The binder covered a patch of helices and adjoining loops on the PucR C-terminal helix-turn-helix domain-containing protein from Pseudomonadota, a surface where aromatic and aliphatic side chains lay among charged ones. All structures and all shifts in binding described here were computed, and none was checked by experiment.

Target sequence: MGPLIEYDRDHDTSLLRTLATFLANDGGWKVAASKLGIHRQTLVYRLRMIEQLTGLKPASTSGTAALWLAVQAGRAAGILPE

Starting minibinder, 71 residues: SIMTKDEIAEAVWDLLGRIMEGKESKEAMAAEVEQLQRDAEALKPGLSPRDARNVQRNVDFVVELFEEQYN

Predicted structure:
């Protein structure tokens, strides 16, 4: 979570919100792009950046579980909006 | 012979990145996208209705990105 928080702060981006939305919708690429109001290529770019920053692939079973737990912990700590 | 849901998800991830890079020919990438569609069609009968819809939605996303980037 730290690398994503730092990246978003340093680049004024929404990678963490993008990740939370993707995971909350069962890894649905089309649904996530629609709910975020962003183009397909923007979603692909952001999720690939998340993989680069964390070493975890959001679409993989193990990556999904680890990233989802981190998102939920961030919400509980008040770092992420609900 | 038939791919799993996780293998389809990995193929989707791989193709999306390769489509964004745009370094492969339209013909080669179209063949890969078509193979993904065939693999998904073979898997779907063995899935719950919800999982089949999710697989199809993600394959549709690959097709749509391919068409946007290569057309």
């Amino acid at each position: 979570m730290g690398p994503l928080i730092e990246y978003d702060r340093d680049h004024d981006t929404s990678l963490l919100r993008t990740l939370a939305t993707f995971l909350a919708n069962d890894g649905g690429w089309k649904v996530a792009a629609s709910k975020l109001g962003i183009h397909r290529q923007t979603l692909v770019y952001r999720l690939r950046m998340i993989e680069q920053l964390t070493g975890l692939k959001p679409a993989s079973t193990s990556g999904t579980a680890a990233l989802w737990l981190a998102v939920q912990a961030g919400r509980a700590a008040g770092i992420l909006p609900e | 012979s038939i791919m799993t849901k996780d293998e389809i998800a990995e193929a989707v991830w791989d193709l999306l990145g390769r489509i964004m890079e745009g370094k492969e020919s339209k013909e080669a990438m179209a063949a890969e996208v078509e193979q993904l569609q065939r693999d998904a069609e073979a898997l779907k009968p063995g899935l719950s209705p919800r999982d089949a819809r999710n697989v199809q939605r993600n394959v549709d996303f690959v097709v749509e990105l391919f068409e946007e980037q290569y057309n």

The binder's first helix ran past target Trp29, Val44, Arg48 and the loop from Lys57 to Ser60. Its third helix also met target Trp29, along with Lys30, Arg40 and Gln41.

The first mutant changed binder aspartate 6 to asparagine and asparagine 58 to leucine. Asp6 had hydrogen-bonded to target Thr61, while Asn58 had rested against target Trp29 and bonded to its backbone. The pair was predicted to weaken binding greatly, and no reliable complex emerged. Leucine cannot form that backbone bond, a plausible cause, although the mutations were not separated.

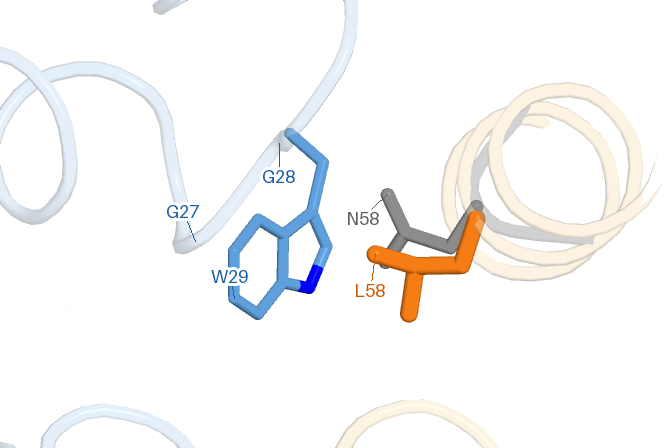
Asparagine 58 to leucine, overlaid on the earlier pose near target Gly27, Gly28 and Trp29, with the old side chain gray, the new one orange and target residues blue. Each close-up shows one of several predicted models, with close polar atoms joined by dashes; the text counts only contacts that most of the models share.

Next, tryptophan 13 to histidine came with phenylalanine 61 to aspartate. Trp13 had nestled among target Trp29, Leu47, Arg48, Glu51 and Lys57 through Ala59, hydrogen-bonding to Glu51. Phe61 had touched target Trp29, Lys30, Arg40 and Val44. Predicted binding weakened sharply, leaving the binder's position uncertain. Smaller, more polar side chains probably could not replace the packing of the two rings.

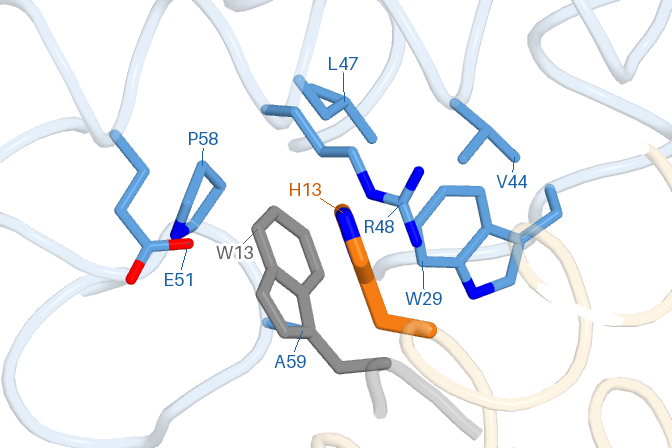
Tryptophan 13 to histidine among target Trp29, Leu47, Arg48, Glu51 and Pro58.

Glycine 17 to aspartate and glutamate 21 to glutamine altered a residue that grazed target Arg48 and one with no regular partner. Binding was predicted to stay about level. Asp17 formed a salt bridge with that arginine, perhaps repaying only the cost of stripping water from the charges. The starting design remained the running best.

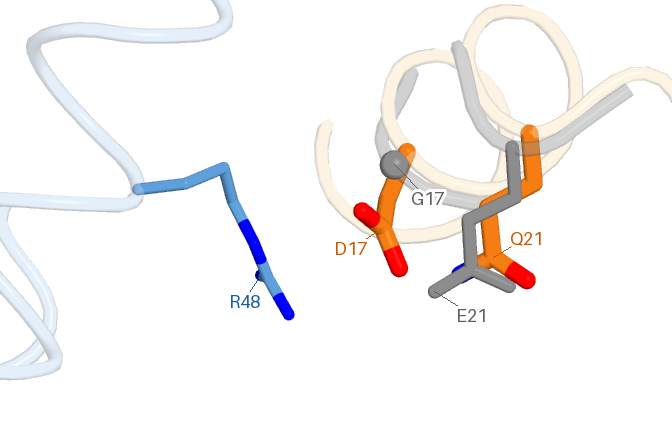
Glycine 17 to aspartate and glutamate 21 to glutamine near target Arg48.

Glutamate 10 to serine replaced the salt-bridge partner of target Lys57, while tryptophan 13 to arginine replaced the ring between target Trp29 and Pro58. Together they were predicted to weaken binding severely, with no dependable placement. Arginine may have been repelled by target Arg48 and Lys57 just as a balancing negative charge was removed.

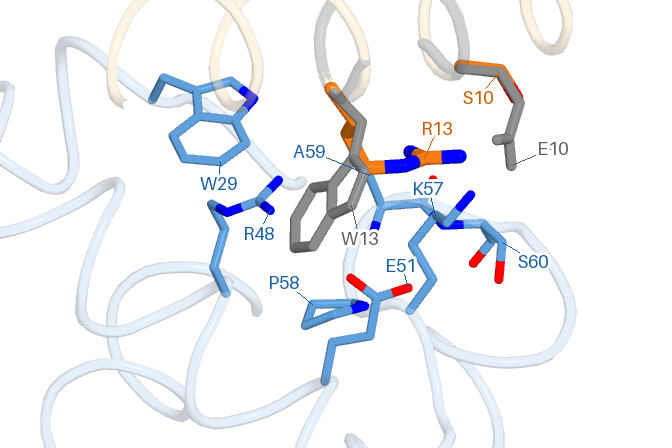
Tryptophan 13 to arginine and glutamate 10 to serine, overlaid on the earlier pose by target Trp29, Arg48 and Lys57.

Another mutant combined tryptophan 13 to lysine with asparagine 58 to glutamate, changing two residues that had leaned on target Trp29. Much weaker binding was predicted, and the docking was unresolved. Lysine lacks a broad flat face, and charged glutamate cannot donate a hydrogen bond as asparagine can, so either mutation could have contributed.

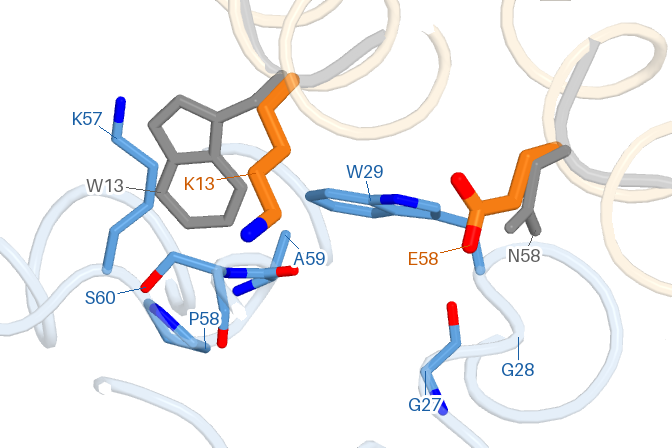
Tryptophan 13 to lysine and asparagine 58 to glutamate, overlaid on the earlier pose by target Trp29, Lys57 and Pro58.

In the third helix, arginine 50 to lysine accompanied phenylalanine 61 to arginine. Arg50 had formed a salt bridge with target Asp26, and Phe61 had lain against target Trp29, Lys30, Arg40 and Val44. The mutations were predicted to weaken binding markedly and gave no trustworthy structure. Since lysine preserved the charge at position 50, the likelier problem was a new positive charge between two basic target residues.

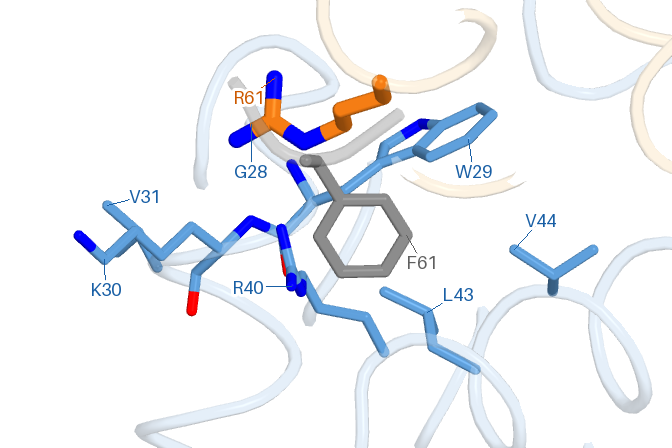
Phenylalanine 61 to arginine beside target Trp29, Lys30, Arg40 and Val44.

Methionine 20 to glutamate was paired with glutamate 68 to tryptophan. Met20 had covered target Gln41 and Val44, and Glu68 had made a salt bridge to target Arg40. Modelled binding became far weaker, without a settled arrangement. Placing a charge against valine while giving up an ion pair could explain the loss.

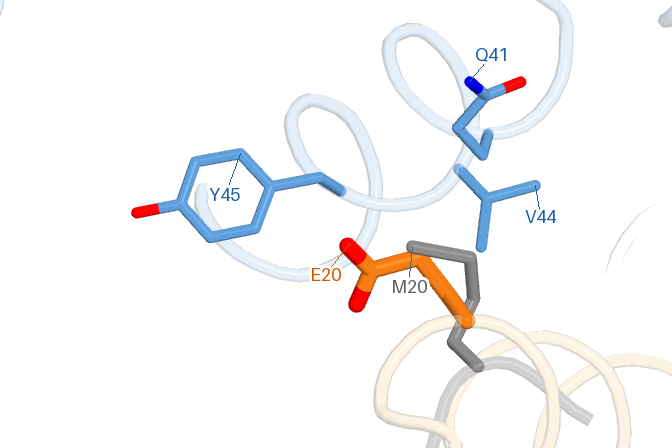
Methionine 20 to glutamate near target Gln41, Val44 and Tyr45.

Aspartate 6 to alanine and methionine 20 to tyrosine changed the residues that had met target Thr61 and target Gln41 and Val44, respectively. This mutant was predicted to strengthen binding and became the running best. Ala6 made no lasting contact, but Tyr20 kept methionine's partners and added target Tyr45. The wider aromatic packing probably supplied the gain, and the bond to Thr61 appeared dispensable.

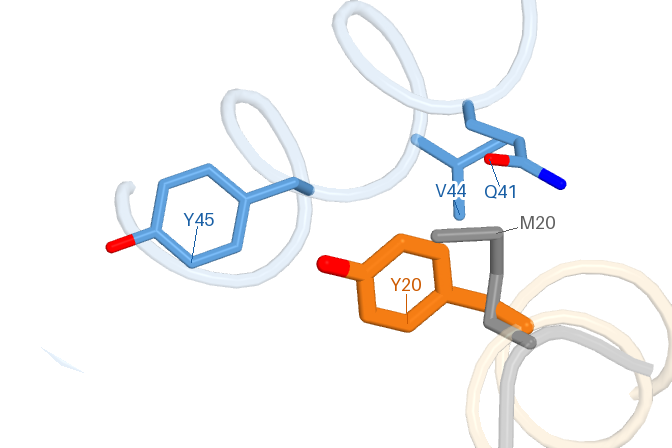
Methionine 20 to tyrosine near target Gln41, Val44 and Tyr45.

On that background came glutamate 10 to isoleucine and valine 12 to leucine. Glu10 had paired with target Lys57, and Val12 had touched target Trp29. The combination was predicted to weaken binding. Leu12 kept the same partner, whereas Ile10 lay against target Ser60, likely a poor exchange for the salt bridge.

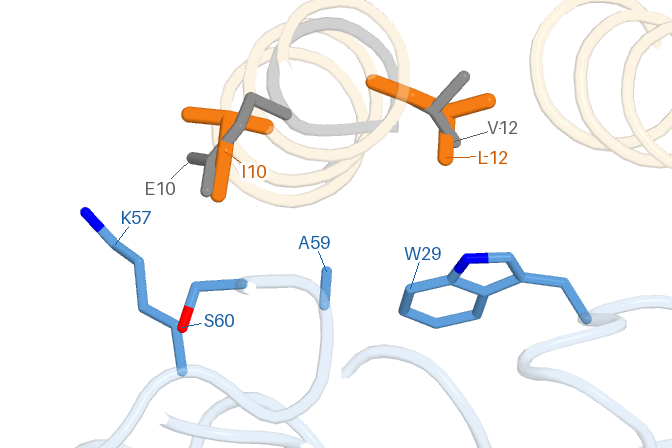
Glutamate 10 to isoleucine and valine 12 to leucine with target Trp29, Lys57 and Ser60.

Glutamate 21 to aspartate was then combined with arginine 57 to aspartate. In the running best, Glu21 had formed a salt bridge with target Arg48, while binder Arg57 only brushed target Lys30. Predicted binding strengthened, and both mutations were carried forward. Asp21 retained the bridge and Asp57 settled against Lys30. The backbone of binder Gly17 also bonded to target Arg48 and binder Glu10 reached target Ser60, though Phe61 lost touch with target Val44. Reversing the charge near Lys30 may have helped, as may the shorter acid at position 21.

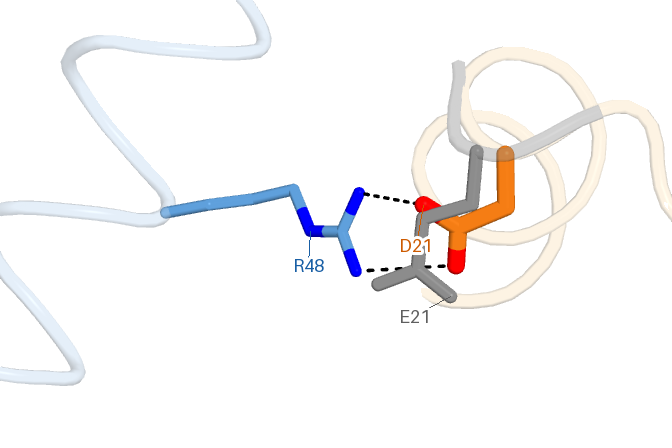
Glutamate 21 to aspartate beside target Arg48.

The next mutant carried glutamate 10 to glycine and tyrosine 20 to tryptophan. Glu10 had engaged target Lys57 and Ser60, and Tyr20 had spanned target Gln41, Val44 and Tyr45. Weaker binding was predicted. Trp20 kept those partners and bonded to the Gln41 backbone, and binder Leu65 reached target Arg40, but Gly10 held no stable contact. The missing salt bridge and glycine's tendency to loosen helices probably outweighed any benefit.

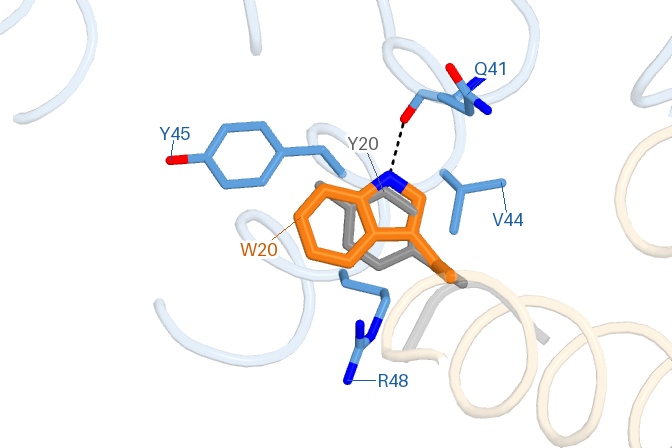
Tyrosine 20 to tryptophan with target Gln41, Val44, Tyr45 and Arg48.

Phenylalanine 61 to aspartate was tested with glutamate 64 to arginine. Phe61 had contacted target Trp29, Lys30 and Arg40, and Glu64 had formed salt bridges to the latter two. This was predicted to weaken binding drastically, and the binder could not be placed with confidence. Loss of the ring and repulsion of the new arginine were both plausible causes.

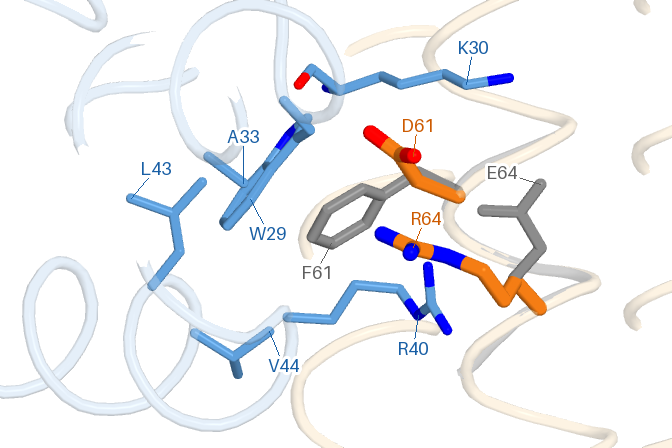
Phenylalanine 61 to aspartate and glutamate 64 to arginine, overlaid on the earlier pose by target Trp29, Lys30 and Arg40.

Alanine 9 to isoleucine and glutamate 10 to tyrosine changed neighbours facing a target loop, where Ala9 had skimmed Ala59 and Glu10 had met Lys57 and Ser60. A large weakening was predicted, with no clear binding geometry. Two bulkier residues may have crowded the loop while removing its acidic partner.

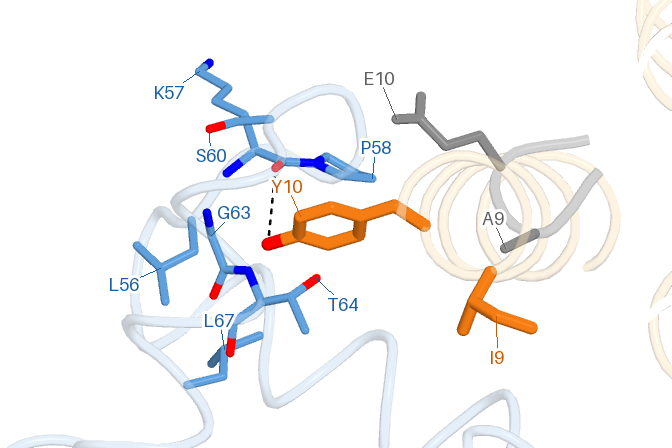
Alanine 9 to isoleucine and glutamate 10 to tyrosine near target Lys57, Pro58 and Ser60.

Tyrosine 20 to lysine and leucine 65 to valine involved two residues that had touched target Gln41, with Tyr20 also covering Val44 and Tyr45. They were predicted to weaken binding greatly. Lys20 scarcely reached Gln41, and Val65 lost regular contact. Binder Val12, Phe61 and Glu64 lost packing against target Trp29, Lys30 and Arg40, respectively, although Phe61 regained Val44. Binder Asp51 also approached the like-charged target Asp26. Removing support around Gln41 seemed to shift the wider interface.

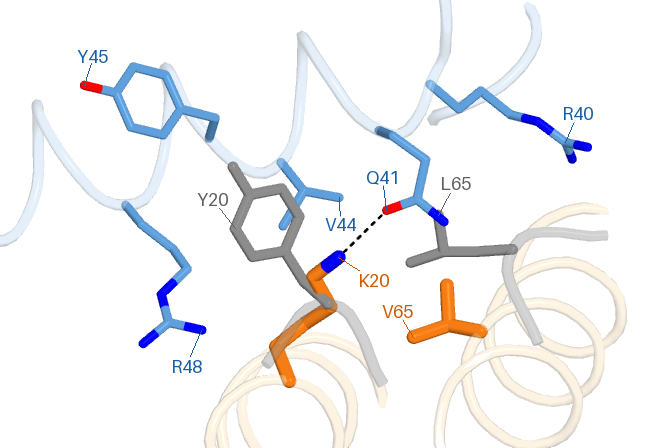
Tyrosine 20 to lysine and leucine 65 to valine with target Arg40, Gln41, Val44 and Tyr45.

Glutamate 64 to asparagine was joined by leucine 65 to isoleucine. Glu64 had bridged target Lys30 and Arg40, and Leu65 had rested on target Gln41. Predicted binding was essentially unchanged, so neither was kept. Asn64 still touched Arg40 without either salt bridge, while Ile65 spread across target Arg40, Gln41 and Val44. Extra packing may have offset the loss, or those bridges may have mattered little.

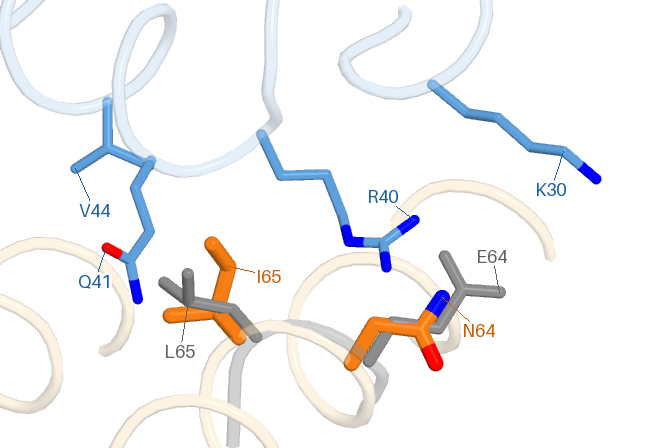
Glutamate 64 to asparagine and leucine 65 to isoleucine with target Lys30, Arg40, Gln41 and Val44.

Tryptophan 13 to phenylalanine came with glutamate 64 to aspartate. Trp13 still sat between target Trp29 and the Lys57 loop, though by now without its hydrogen bond to Glu51, and Glu64 paired with target Lys30 and Arg40. The mutations were predicted to strengthen binding, giving a new running best. Phe13 preserved all of tryptophan's packing partners, while Asp64 touched Arg40 but made neither bridge. Binder Asp14 gained a salt bridge to target Lys57, and Glu10 moved its packing from target Ser60 to that lysine. A smaller ring possibly let the first helix sit closer, though neither mutation was tested alone.

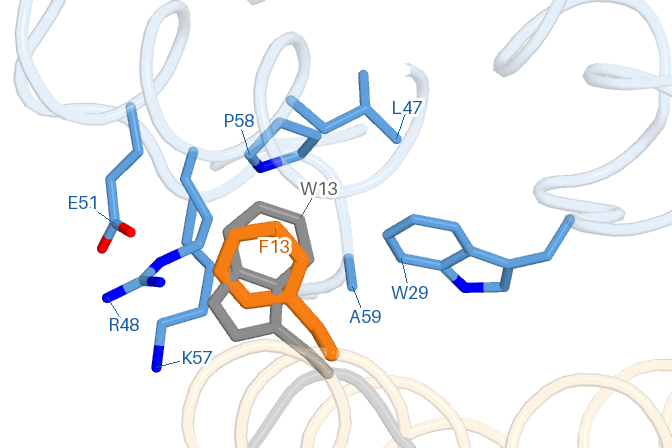
Tryptophan 13 to phenylalanine among target Trp29, Leu47, Arg48, Glu51 and Lys57.

Alanine 9 to valine and aspartate 64 to alanine followed. Ala9 had lightly touched target Ala59, and Asp64 had lain against target Arg40. Binding was predicted to weaken. Val9 pressed on Ala59, Ala64 still met Arg40, and binder Phe61 added target Leu43, but Glu10 left target Lys57 for Ser60. Valine may have nudged that salt bridge apart, although losing the negative charge at position 64 could also have mattered.

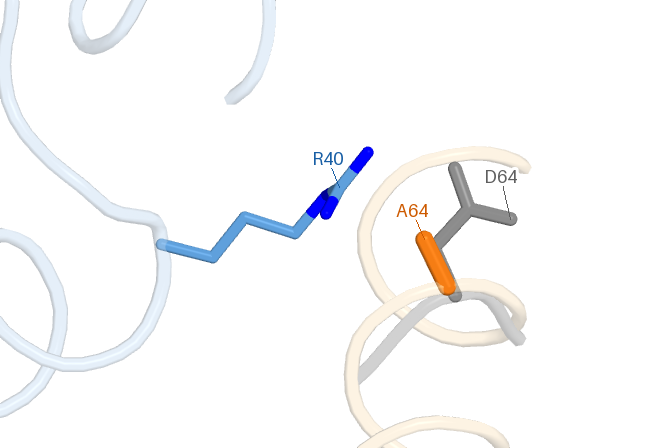
Aspartate 64 to alanine beside target Arg40.

Alanine 9 to asparagine was combined with leucine 16 to aspartate. Ala9 had just reached target Ala59, while Leu16 had fitted against target Trp29 and Val44. The prediction was for much weaker binding, with no convincing complex. A carboxylate against those nonpolar side chains was probably costly, and added bulk at position 9 may have compounded it.

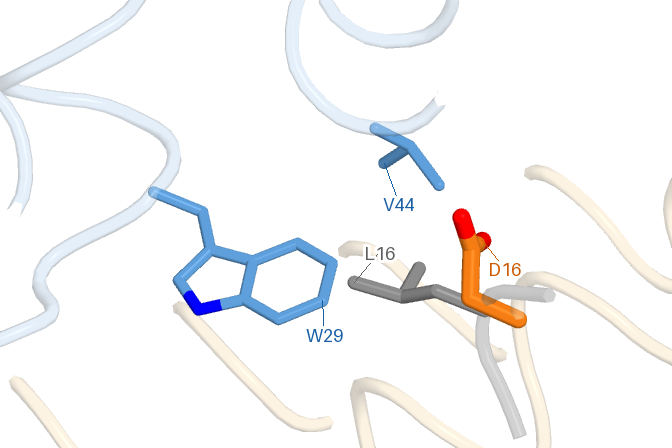
Leucine 16 to aspartate beside target Trp29 and Val44.

Glutamate 10 to tryptophan and tyrosine 20 to phenylalanine changed the partner of target Lys57 and the ring over target Gln41, Val44 and Tyr45. The pair was predicted to weaken binding steeply and left the orientation in doubt. Phenylalanine removed only a hydroxyl, so the bulky, uncharged residue at position 10 was the likelier cause.

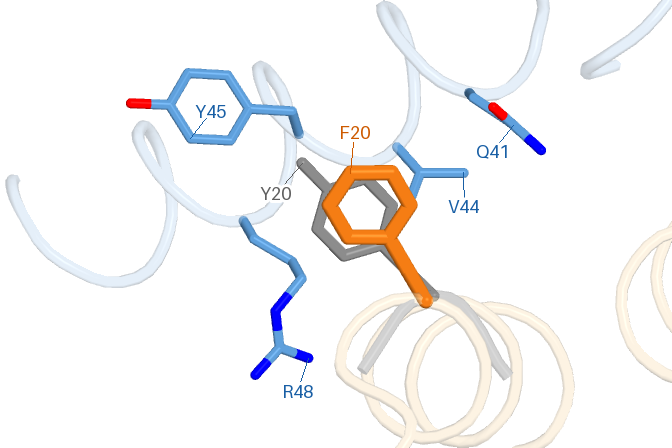
Tyrosine 20 to phenylalanine with target Gln41, Val44, Tyr45 and Arg48.

The best design overall was the mutant that introduced Phe13 and Asp64 while retaining Ala6, Tyr20, Asp21 and Asp57. It had a confidently modelled interface and was predicted to bind far more strongly than the start.

Final sequence: SIMTKAEIAEAVFDLLGRIYDGKESKEAMAAEVEQLQRDAEALKPGLSPRDARNVQDNVDFVVDLFEEQYN

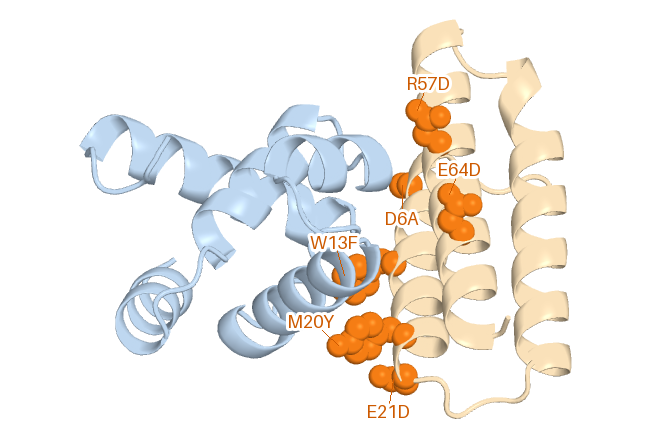
The whole final complex, with the target pale blue, the binder pale orange and side chains that differ from the start as orange spheres.

Taken together, the predictions favored a nonpolar core around target Trp29 and Val44, built from binder Val12, Phe13, Leu16 and Phe61, with Asn58 hydrogen-bonding to the backbone of target Gly27 and Trp29. They also favored tyrosine at binder position 20, reaching target Tyr45, and leucine or isoleucine at 65, against target Gln41. Around this core, the preferred design set acids opposite the target's basic residues: Glu10 and Asp14 at Lys57, Asp21 at Arg48, Asp57 at Lys30, and Asp64 and Glu68 at Arg40. The hydrogen bond from binder position 6 and the salt bridges from 64 appeared expendable.

The predictions disfavored mutants with a charge at binder positions 13, 16, 20 or 61, anything tried that was larger than alanine at 9, or any tested replacement of Glu10 or Asn58. Because every mutant carried two mutations, these preferences were best supported where they recurred with different partners, as at positions 10, 13 and 61.